# Editing a minibinder against a Providencia helix-turn-helix protein

The surface this binder covers is a patch of hydrophobic helix side chains, bordered by acidic residues, a loop rich in serine and threonine, and the start of the chain. It belongs to a DNA-binding helix-turn-helix protein from Providencia.

Target sequence: MKSNIISGQVGAFLRKSRKEKNMTGKQLAKLIGISQQQISRYEMGITSITLEQLDHFLIVLDKRWIDVINYIEKNTESEKRTENKGSMNKYTSWGDYSTKNIINNC

The binder is a helical protein of 91 residues that meets this surface mainly through helices 1 and 2.

Starting binder: SSDEEFEKALKAIVKRVNALSDNEEDQELAIFFILKLIQLFMKDGLPAKLDVEEVLSLFKKVKKAKSSKDKEQVSEEKVVNYVKKIKKARQ

Here is the predicted structure of the unmutated complex.
Amino acid sequence: MKSNIISGQVGAFLRKSRKEKNMTGKQLAKLIGISQQQISRYEMGITSITLEQLDHFLIVLDKRWIDVINYIEKNTESEKRTENKGSMNKYTSWGDYSTKNIINNC
Amino acid sequence: SSDEEFEKALKAIVKRVNALSDNEEDQELAIFFILKLIQLFMKDGLPAKLDVEEVLSLFKKVKKAKSSKDKEQVSEEKVVNYVKKIKKARQ
Repeated sequence: MKSNIISGQVGAFLRKSRKEKNMTGKQLAKLIGISQQQISRYEMGITSITLEQLDHFLIVLDKRWIDVINYIEKNTESEKRTENKGSMNKYTSWGDYSTKNIINNC
Repeated sequence: SSDEEFEKALKAIVKRVNALSDNEEDQELAIFFILKLIQLFMKDGLPAKLDVEEVLSLFKKVKKAKSSKDKEQVSEEKVVNYVKKIKKARQ
């Protein structure tokens, strides 16, 4: 696990967790006490997050620190498995961290 | 349950490590350290409890490494050795 990948995966986890609660970015921003633009930047992995800020997100989103690792491990394994996704989508998705695409069923 | 005790100790560690993390570099290191700790314990089964003071001692040593590259490497090495130590003590 590398630190430069962590910001992106943590951000994606936060976005997924927010959407699971049917919460808008504006609603989350109000609960956290920051701007909606800052929520978007955290979710995209552009802004470095602190321990205190991440813990605050987890509390508001009703998530545990263990849930962050479960997400990262699941998506790291998914990245290794998605060798053939290129056939469906030629453009990189928001959280695409695939290292290899193999088109096998055309 | 042991999962609840692990989470309680982990929350205490997060608070204590945050208090030791005064700048952006320290915060990035802290995130890396915490996530690596959890990752390695999940692979080998979660312990009934973490020794909060021992983990804090590890983080303090990581912060004193010479450079940012060394800090990440030292963090990984110390966490790996800690997990091995706990696993061996359970045998």

Every structure here is a model, and every binding outcome is computed from it, not measured. Each candidate is built from and compared with the parent sequence, the best design so far, and replaces it only if predicted to bind better. Target residues are always labelled as such; all others are the binder's.

## K11S + F32K

K11, in helix 1, forms a salt bridge with target D55, while F32, in helix 2, rests on target S3 and I6. Under these edits, predicted affinity goes down. S11 loses touch with the target, and K32 keeps only target I6. Losing a charge pair and an aromatic ring could each contribute.

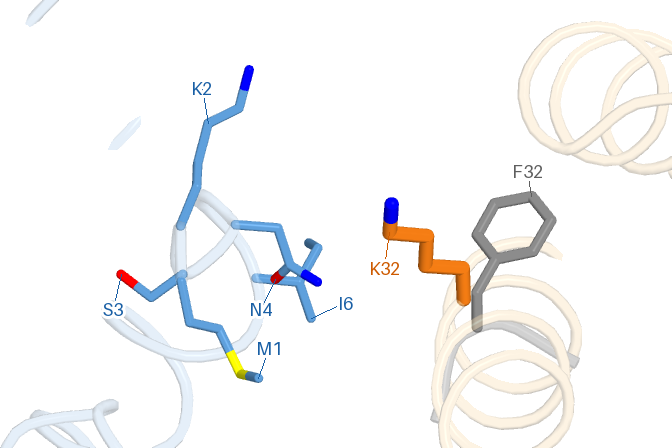
F32K beside target S3 and I6, with the old side chain gray, the new one orange and target residues blue. Each close-up shows one of several predicted models, with close polar atoms joined by dashes; the description keeps to bonds found in a majority of the models.

## I38M + E72N

I38, in helix 2, lies against target W65, I66 and I69; E72, in helix 4, hydrogen-bonds to target S3. With this variant, binding is expected to decrease relative to the parent sequence. M38 keeps the same partners, but N72 only grazes target S3, and hydrogen bonds to target S48 and L51 disappear elsewhere. Flexible methionine may fit less snugly than isoleucine.

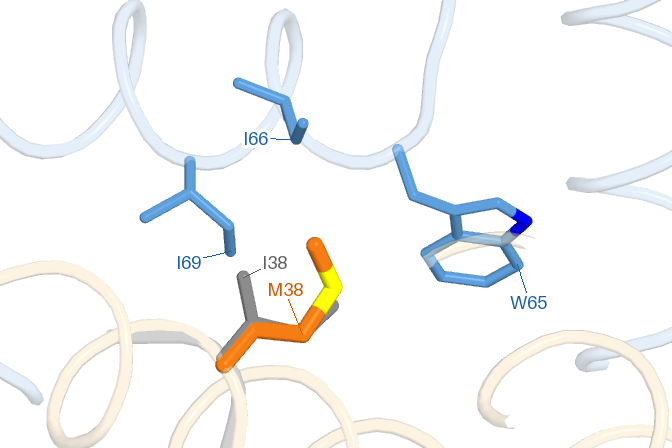
I38M with target W65, I66 and I69, the old binder overlaid on the new pose.

## E28D + E72K

E28, in helix 2, hydrogen-bonds to target S48, and E72 to target S3. Relative to the parent sequence, this pair is predicted to bind about the same. Both bonds vanish, while K36 gains contact with target W94 and Q39 settles against target E73. Those gains may compensate, and neither bond appears indispensable here.

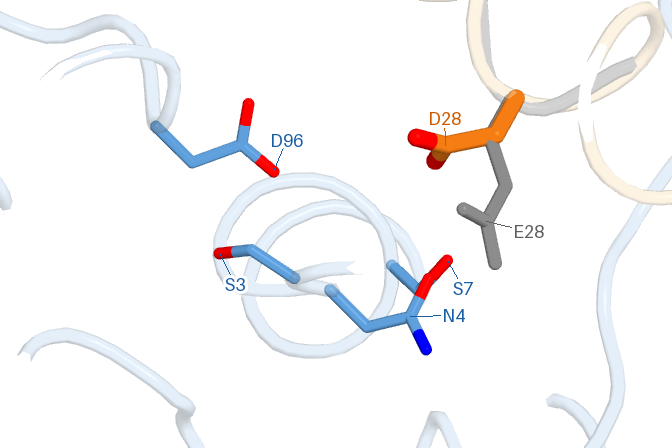
E28D near target S3, N4 and S7, the old binder overlaid on the new pose.

## F6Y + L35F + M42I + K43Q

F6, in helix 1, touches target I66. In helix 2, L35 nestles among target M1, I6, W65, V68 and I69, M42 covers target I66 and I69, and K43 has no lasting partner. Should these edits be adopted, the target is predicted to be held more weakly. Y6 disengages, Q43 stays free, and I42 slides toward target I72 and E73. F35 meets target I6, V10 and L54 but leaves target W65, suggesting that a ring fits poorly in leucine's place.

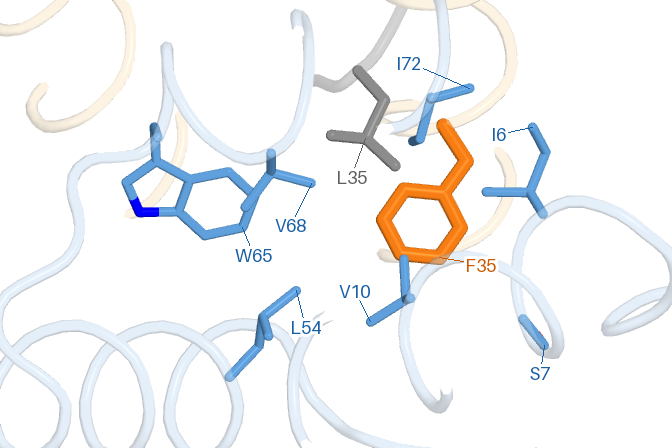
L35F among target I6, V10, L54, W65 and V68.

## L10R + I31V + F32M + I34L

L10, in helix 1, touches target W65. Along helix 2, I31 meets target L51, F32 target S3 and I6, and I34 target L51 and W65. The predicted outcome, against the parent sequence, is a large loss. V31 and L34 keep their partners, but M32 detaches and the binder moves. R10 pairs with target D55 as K11 loses that bridge, so the arginine probably just swaps one charge pair for another while crowding a hydrophobic area.

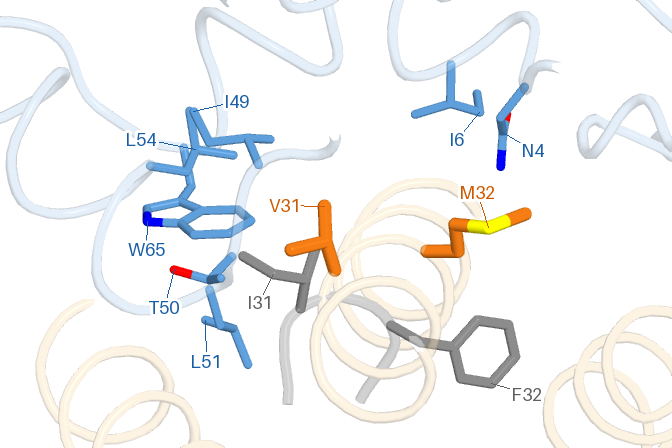
I31V and F32M with target I6, I49, L51 and W65.

## V17L + F32Y

V17, in helix 1, touches target L51, and F32 lies on target S3 and I6. If tested, this candidate is expected to come out level with the parent sequence. L17 only brushes target L51, and Y32 retains target I6. Both edits preserve side-chain character, which may explain the tolerance.

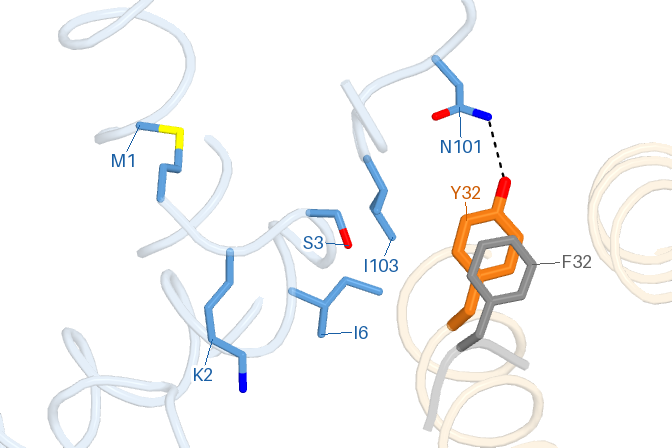
F32Y near target M1, K2, S3 and I6.

## E7Q + V14A + F32Y + M42T

In helix 1, E7 touches target R64 and V14 target W65; F32 meets target S3 and I6, and M42 target I66 and I69. Under these edits, predicted affinity falls sharply. Q7 makes little contact and Y32 adds target W94, but A14 leaves target W65 for L51, and T42 keeps only target I66. L10 also loses target W65. Smaller side chains at 14 and 42 plausibly leave the hydrophobic patch underfilled.

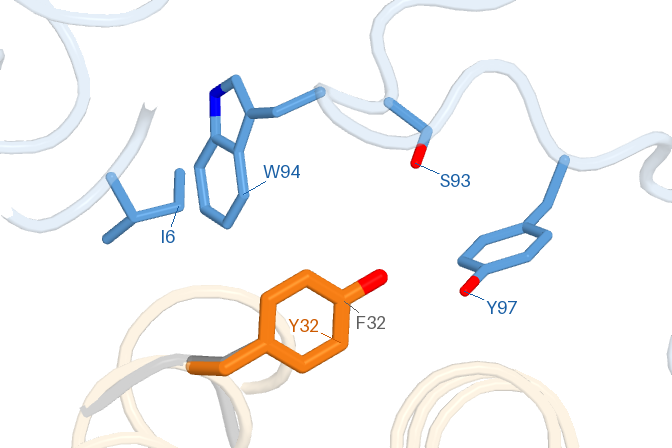
F32Y with target I6, W94 and Y97, the old binder overlaid on the new pose.

## K36I + I38L + M42I + E72Q

K36, in helix 2, skims target M1. I38 covers target W65, I66 and I69, M42 shares the two isoleucines, and E72 bonds to target S3. With this variant, binding is expected to decrease greatly. I36 finds target W94 and I42 keeps its partners, but L38 loses target I66 and Q72 lets go. Side-chain shape may matter at 38 and 42, though these modest changes do not fully explain the drop.

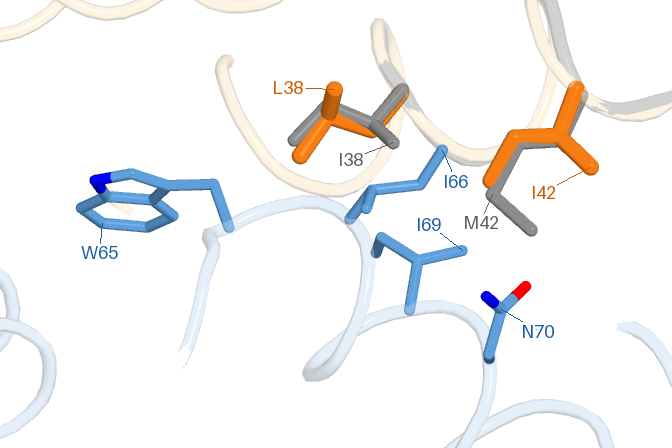
M42I and I38L with target W65, I66 and I69, the old binder overlaid on the new pose.

## V14L + E28D

V14 touches target W65, and E28 hydrogen-bonds to target S48. Relative to the parent sequence, this pair is predicted to bind better. L14 spans target L51, D55 and W65, while D28 preserves the bond to target S48. N18 gains a hydrogen bond to the backbone of target L51, as E24 and Q27 lose their hydrogen bonds. Fuller packing at 14 is the likeliest cause, although it is not isolated. Both edits enter the parent sequence.

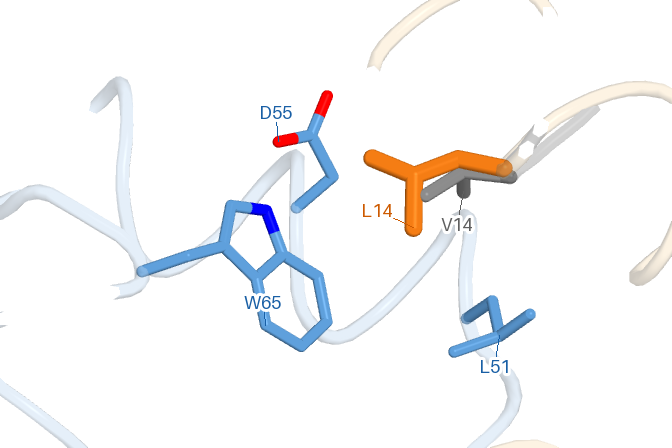
V14L with target L51, D55 and W65, the old binder overlaid on the new pose.

## I13L + Q39K + L56V

I13, in helix 1, and L56, in helix 3, are off the interface. Q39, in helix 2, touches target I69 and W94 and hydrogen-bonds to target E73. Should these edits be adopted, the modelled hold on the target weakens. K39 forms a salt bridge with target E73 but leaves target W94, and I38 loses target I66. L13 and V56 remain out of contact and might disturb the binder's own packing.

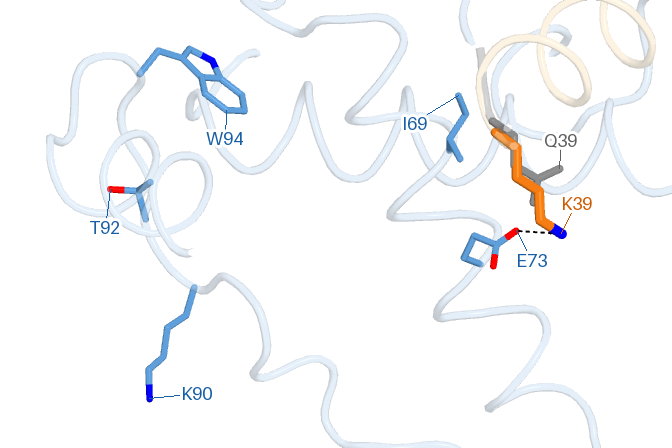
Q39K near target I69, E73 and W94.

## L14F + K15R + N18D + E24D

L14 spans target L51, D55 and W65, and neighboring K15 is free. N18, in helix 1, hydrogen-bonds to the backbone of target L51 and E52; E24, in helix 2, touches target S48. The predicted outcome, against the parent sequence, is a gain.

F14 keeps leucine's partners, R15 forms a salt bridge with target E52, and D24 adds a backbone hydrogen bond to target S48. The binder resettles, drawing Q27 toward target I49 and taking A30 and I31 off target L51. D18 keeps the backbone bonds despite the like charge of target E52. Aspartate suits the exposed amides at the start of a helix, and R15 may offset the repulsion. All four edits are carried forward.

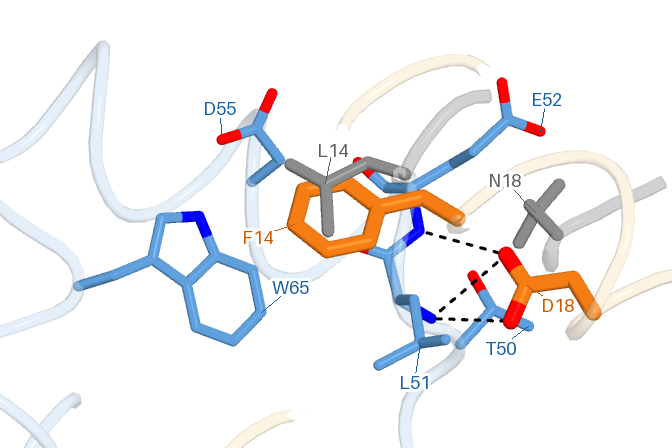
N18D and L14F with target T50, L51, E52, D55 and W65.

## Q27H + A30M + Q39L + E72F

In helix 2, Q27 lies along target S48 to T50, bonding to the backbone of target I49, and A30 grazes target L51. Q39 bonds to target E73, and E72 to target S3. If tested, this candidate is expected to come out far behind the parent sequence. H27 keeps only target S48, while M30, L39 and F72 make packing contacts without hydrogen bonds. The binder shifts, and D24 and D28 lose their bonds to target S48. Added bulk apparently cannot replace this polar network.

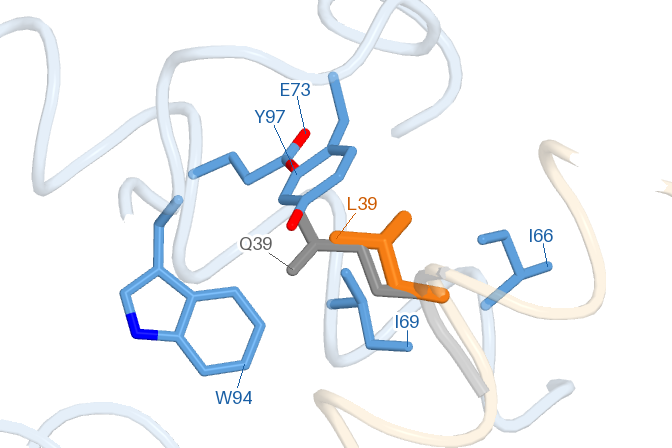
Q39L with target I69, E73, W94 and Y97, the old binder overlaid on the new pose.

## F14L + R15K + F32Y + Q39K

F14 spans target L51, D55 and W65, R15 pairs with target E52, F32 covers target M1 to S3, and Q39 bonds to target E73. Under these edits, predicted affinity holds steady. L14 keeps the same partners, and Y32 meets target M1 and I6. K15 loses its salt bridge while K39 gains one with target E73, so the two may cancel.

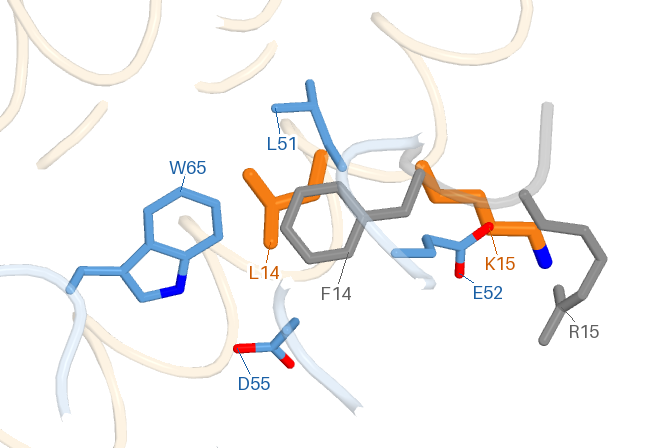
F14L and R15K with target L51, E52, D55 and W65.

## V17L + Q27K + Q39K

V17 touches target L51, Q27 bonds to the backbone of target I49, and Q39 bonds to target E73. With this variant, binding is expected to increase. L17 stays on target L51, which A30 now rejoins. K27 gives up the bond but lies along target S48 and T50, and K39 bridges to target E73. Better coverage of target L51 and the charge pair may work together, since V17L and Q39K each appeared earlier without a gain. All three edits join the parent sequence.

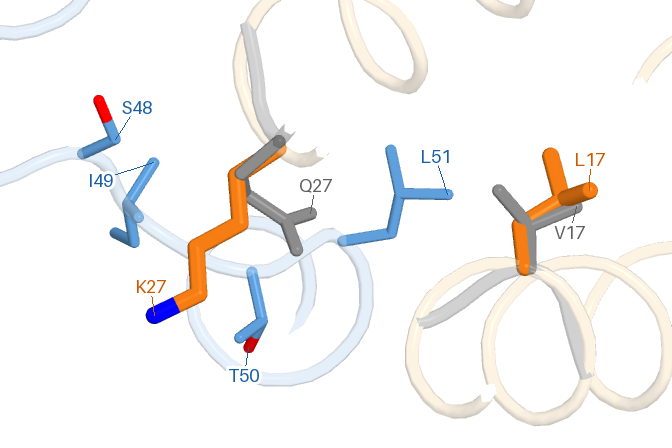
Q27K and V17L with target S48 to L51, the old binder overlaid on the new pose.

## F14L + A30H + E72D

F14 spans target L51, D55 and W65, A30 touches target L51, and E72 bonds to the side chain and backbone of target S3. Relative to the parent sequence, this candidate is predicted to bind far worse. L14 and H30 keep their partners, but shorter D72 loses its bonds, the binder moves, and D24 loses its bond to target S48. F14L was tolerated earlier, so crowding at 30 or lost reach at 72 seems likelier to blame.

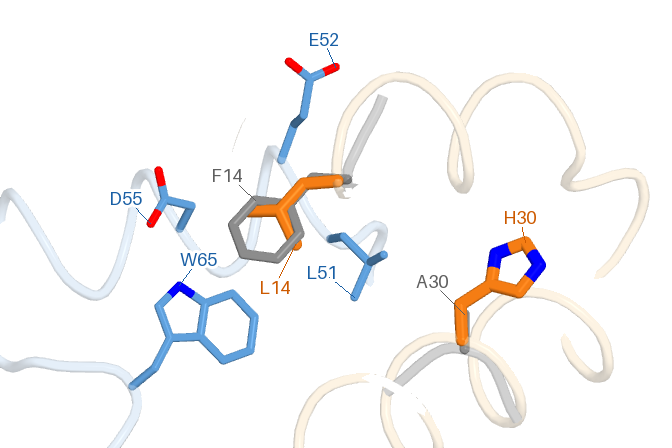
F14L and A30H with target L51, E52, D55 and W65.

## E7K + R15K + D18E + F32L

E7 skims target K100 and N101, R15 touches target E52, D18 bonds to the backbone of target L51 and E52, and F32 covers target M1 to S3. Should these edits be adopted, a weaker hold is predicted. K15 stays in contact, but K7 and L32 are unengaged and the binder is displaced. E18 loses the backbone bonds yet remains near target E52, probably paying for the repulsion without the reward.

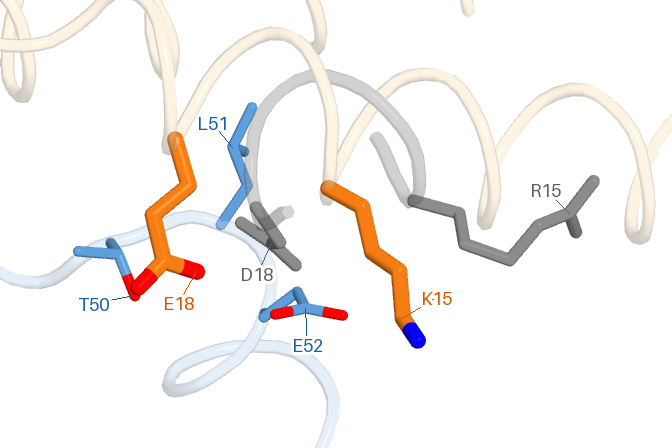
D18E and R15K with target T50, L51 and E52.

## D3E + E7Q + K8A + I13L

In helix 1, D3 and E7 brush the target's tail around N101, while K8 and I13 have no partners. The predicted outcome, against the parent sequence, is a wash. Of the new residues, only Q7 makes contact, with target I102. This end of the helix seems to contribute little.

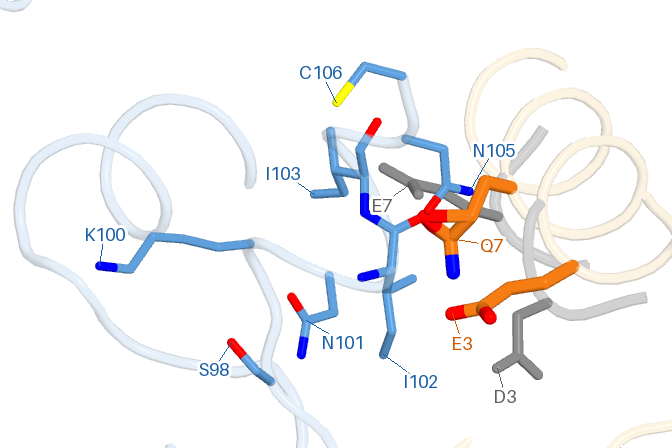
E7Q and D3E near target K100, N101 and I102.

## E7D + D28N

E7 skims target K100 and N101; D28 touches target I6 and hydrogen-bonds to target S7 and S48. If tested, this pair is expected to come out level with the parent sequence. D7 remains peripheral, and N28 reproduces the aspartate's contacts. Position 28 appears to rely on hydrogen bonding more than charge.

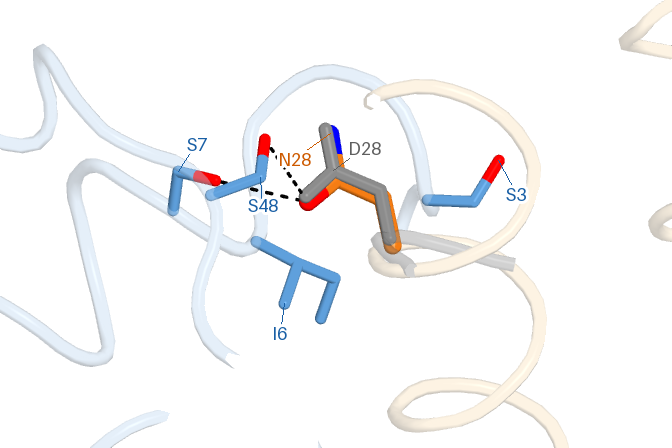
D28N with target I6, S7 and S48.

## A30D + F32I + I38V + L46E

A30 touches target L51, F32 target M1 to S3, and I38 target W65 and I69; L46, in a loop, grazes target I102. Under these edits, predicted affinity goes down. D30 stays on target L51, I32 moves to target I6, V38 adds target I66, and E46 comes free. The binder shifts, pulling L35 and K36 off target M1. A charge against leucine and the missing ring are both plausible costs.

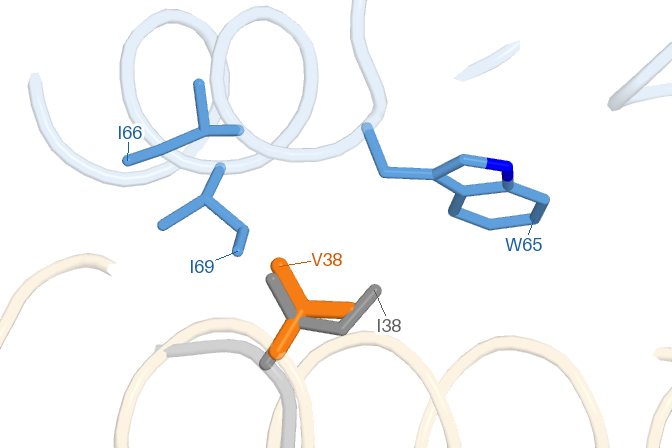
I38V with target W65, I66 and I69, the old binder overlaid on the new pose.

## The resulting design

The best design overall is the parent sequence established by V17L + Q27K + Q39K. It differs from the start by V14F + K15R + V17L + N18D + E24D + Q27K + E28D + Q39K and is predicted to bind far better, with a confidently modelled interface.

Final binder: SSDEEFEKALKAIFRRLDALSDNDEDKDLAIFFILKLIKLFMKDGLPAKLDVEEVLSLFKKVKKAKSSKDKEQVSEEKVVNYVKKIKKARQ

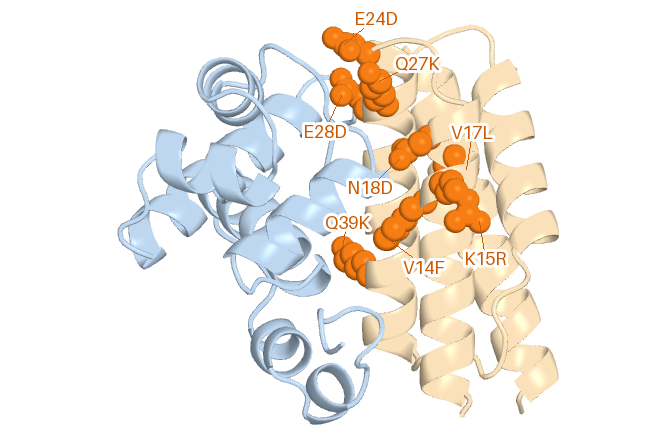
The final complex, with the target pale blue, the binder pale orange and side chains that differ from the start as orange spheres.

## What this target wants from a binder

The predictions favor close hydrophobic packing over target L51, W65, I66 and I69. That means phenylalanine or leucine at 14, leucine or valine at 17, a small residue at 30, and keeping I34, L35, I38 and M42. Beside the start of the target chain, they favor I31 and an aromatic ring at 32.

Around that center, they favor positive residues at 11, 15 and 39, facing target D55, E52 and E73. Short hydrogen-bonding side chains suit position 18, at the backbone of target L51 and E52, and position 28, at target S7 and S48. D24 and K27 line the same target loop, and glutamate at 72 reaches target S3.

The predictions argue against shrinking 14, lengthening 18, placing bulk or charge at 30, removing the ring at 32, reshaping 35, 38 or 42, and trading polar rim contacts for hydrophobic ones. Because edits always came in groups, each of these preferences is an inference.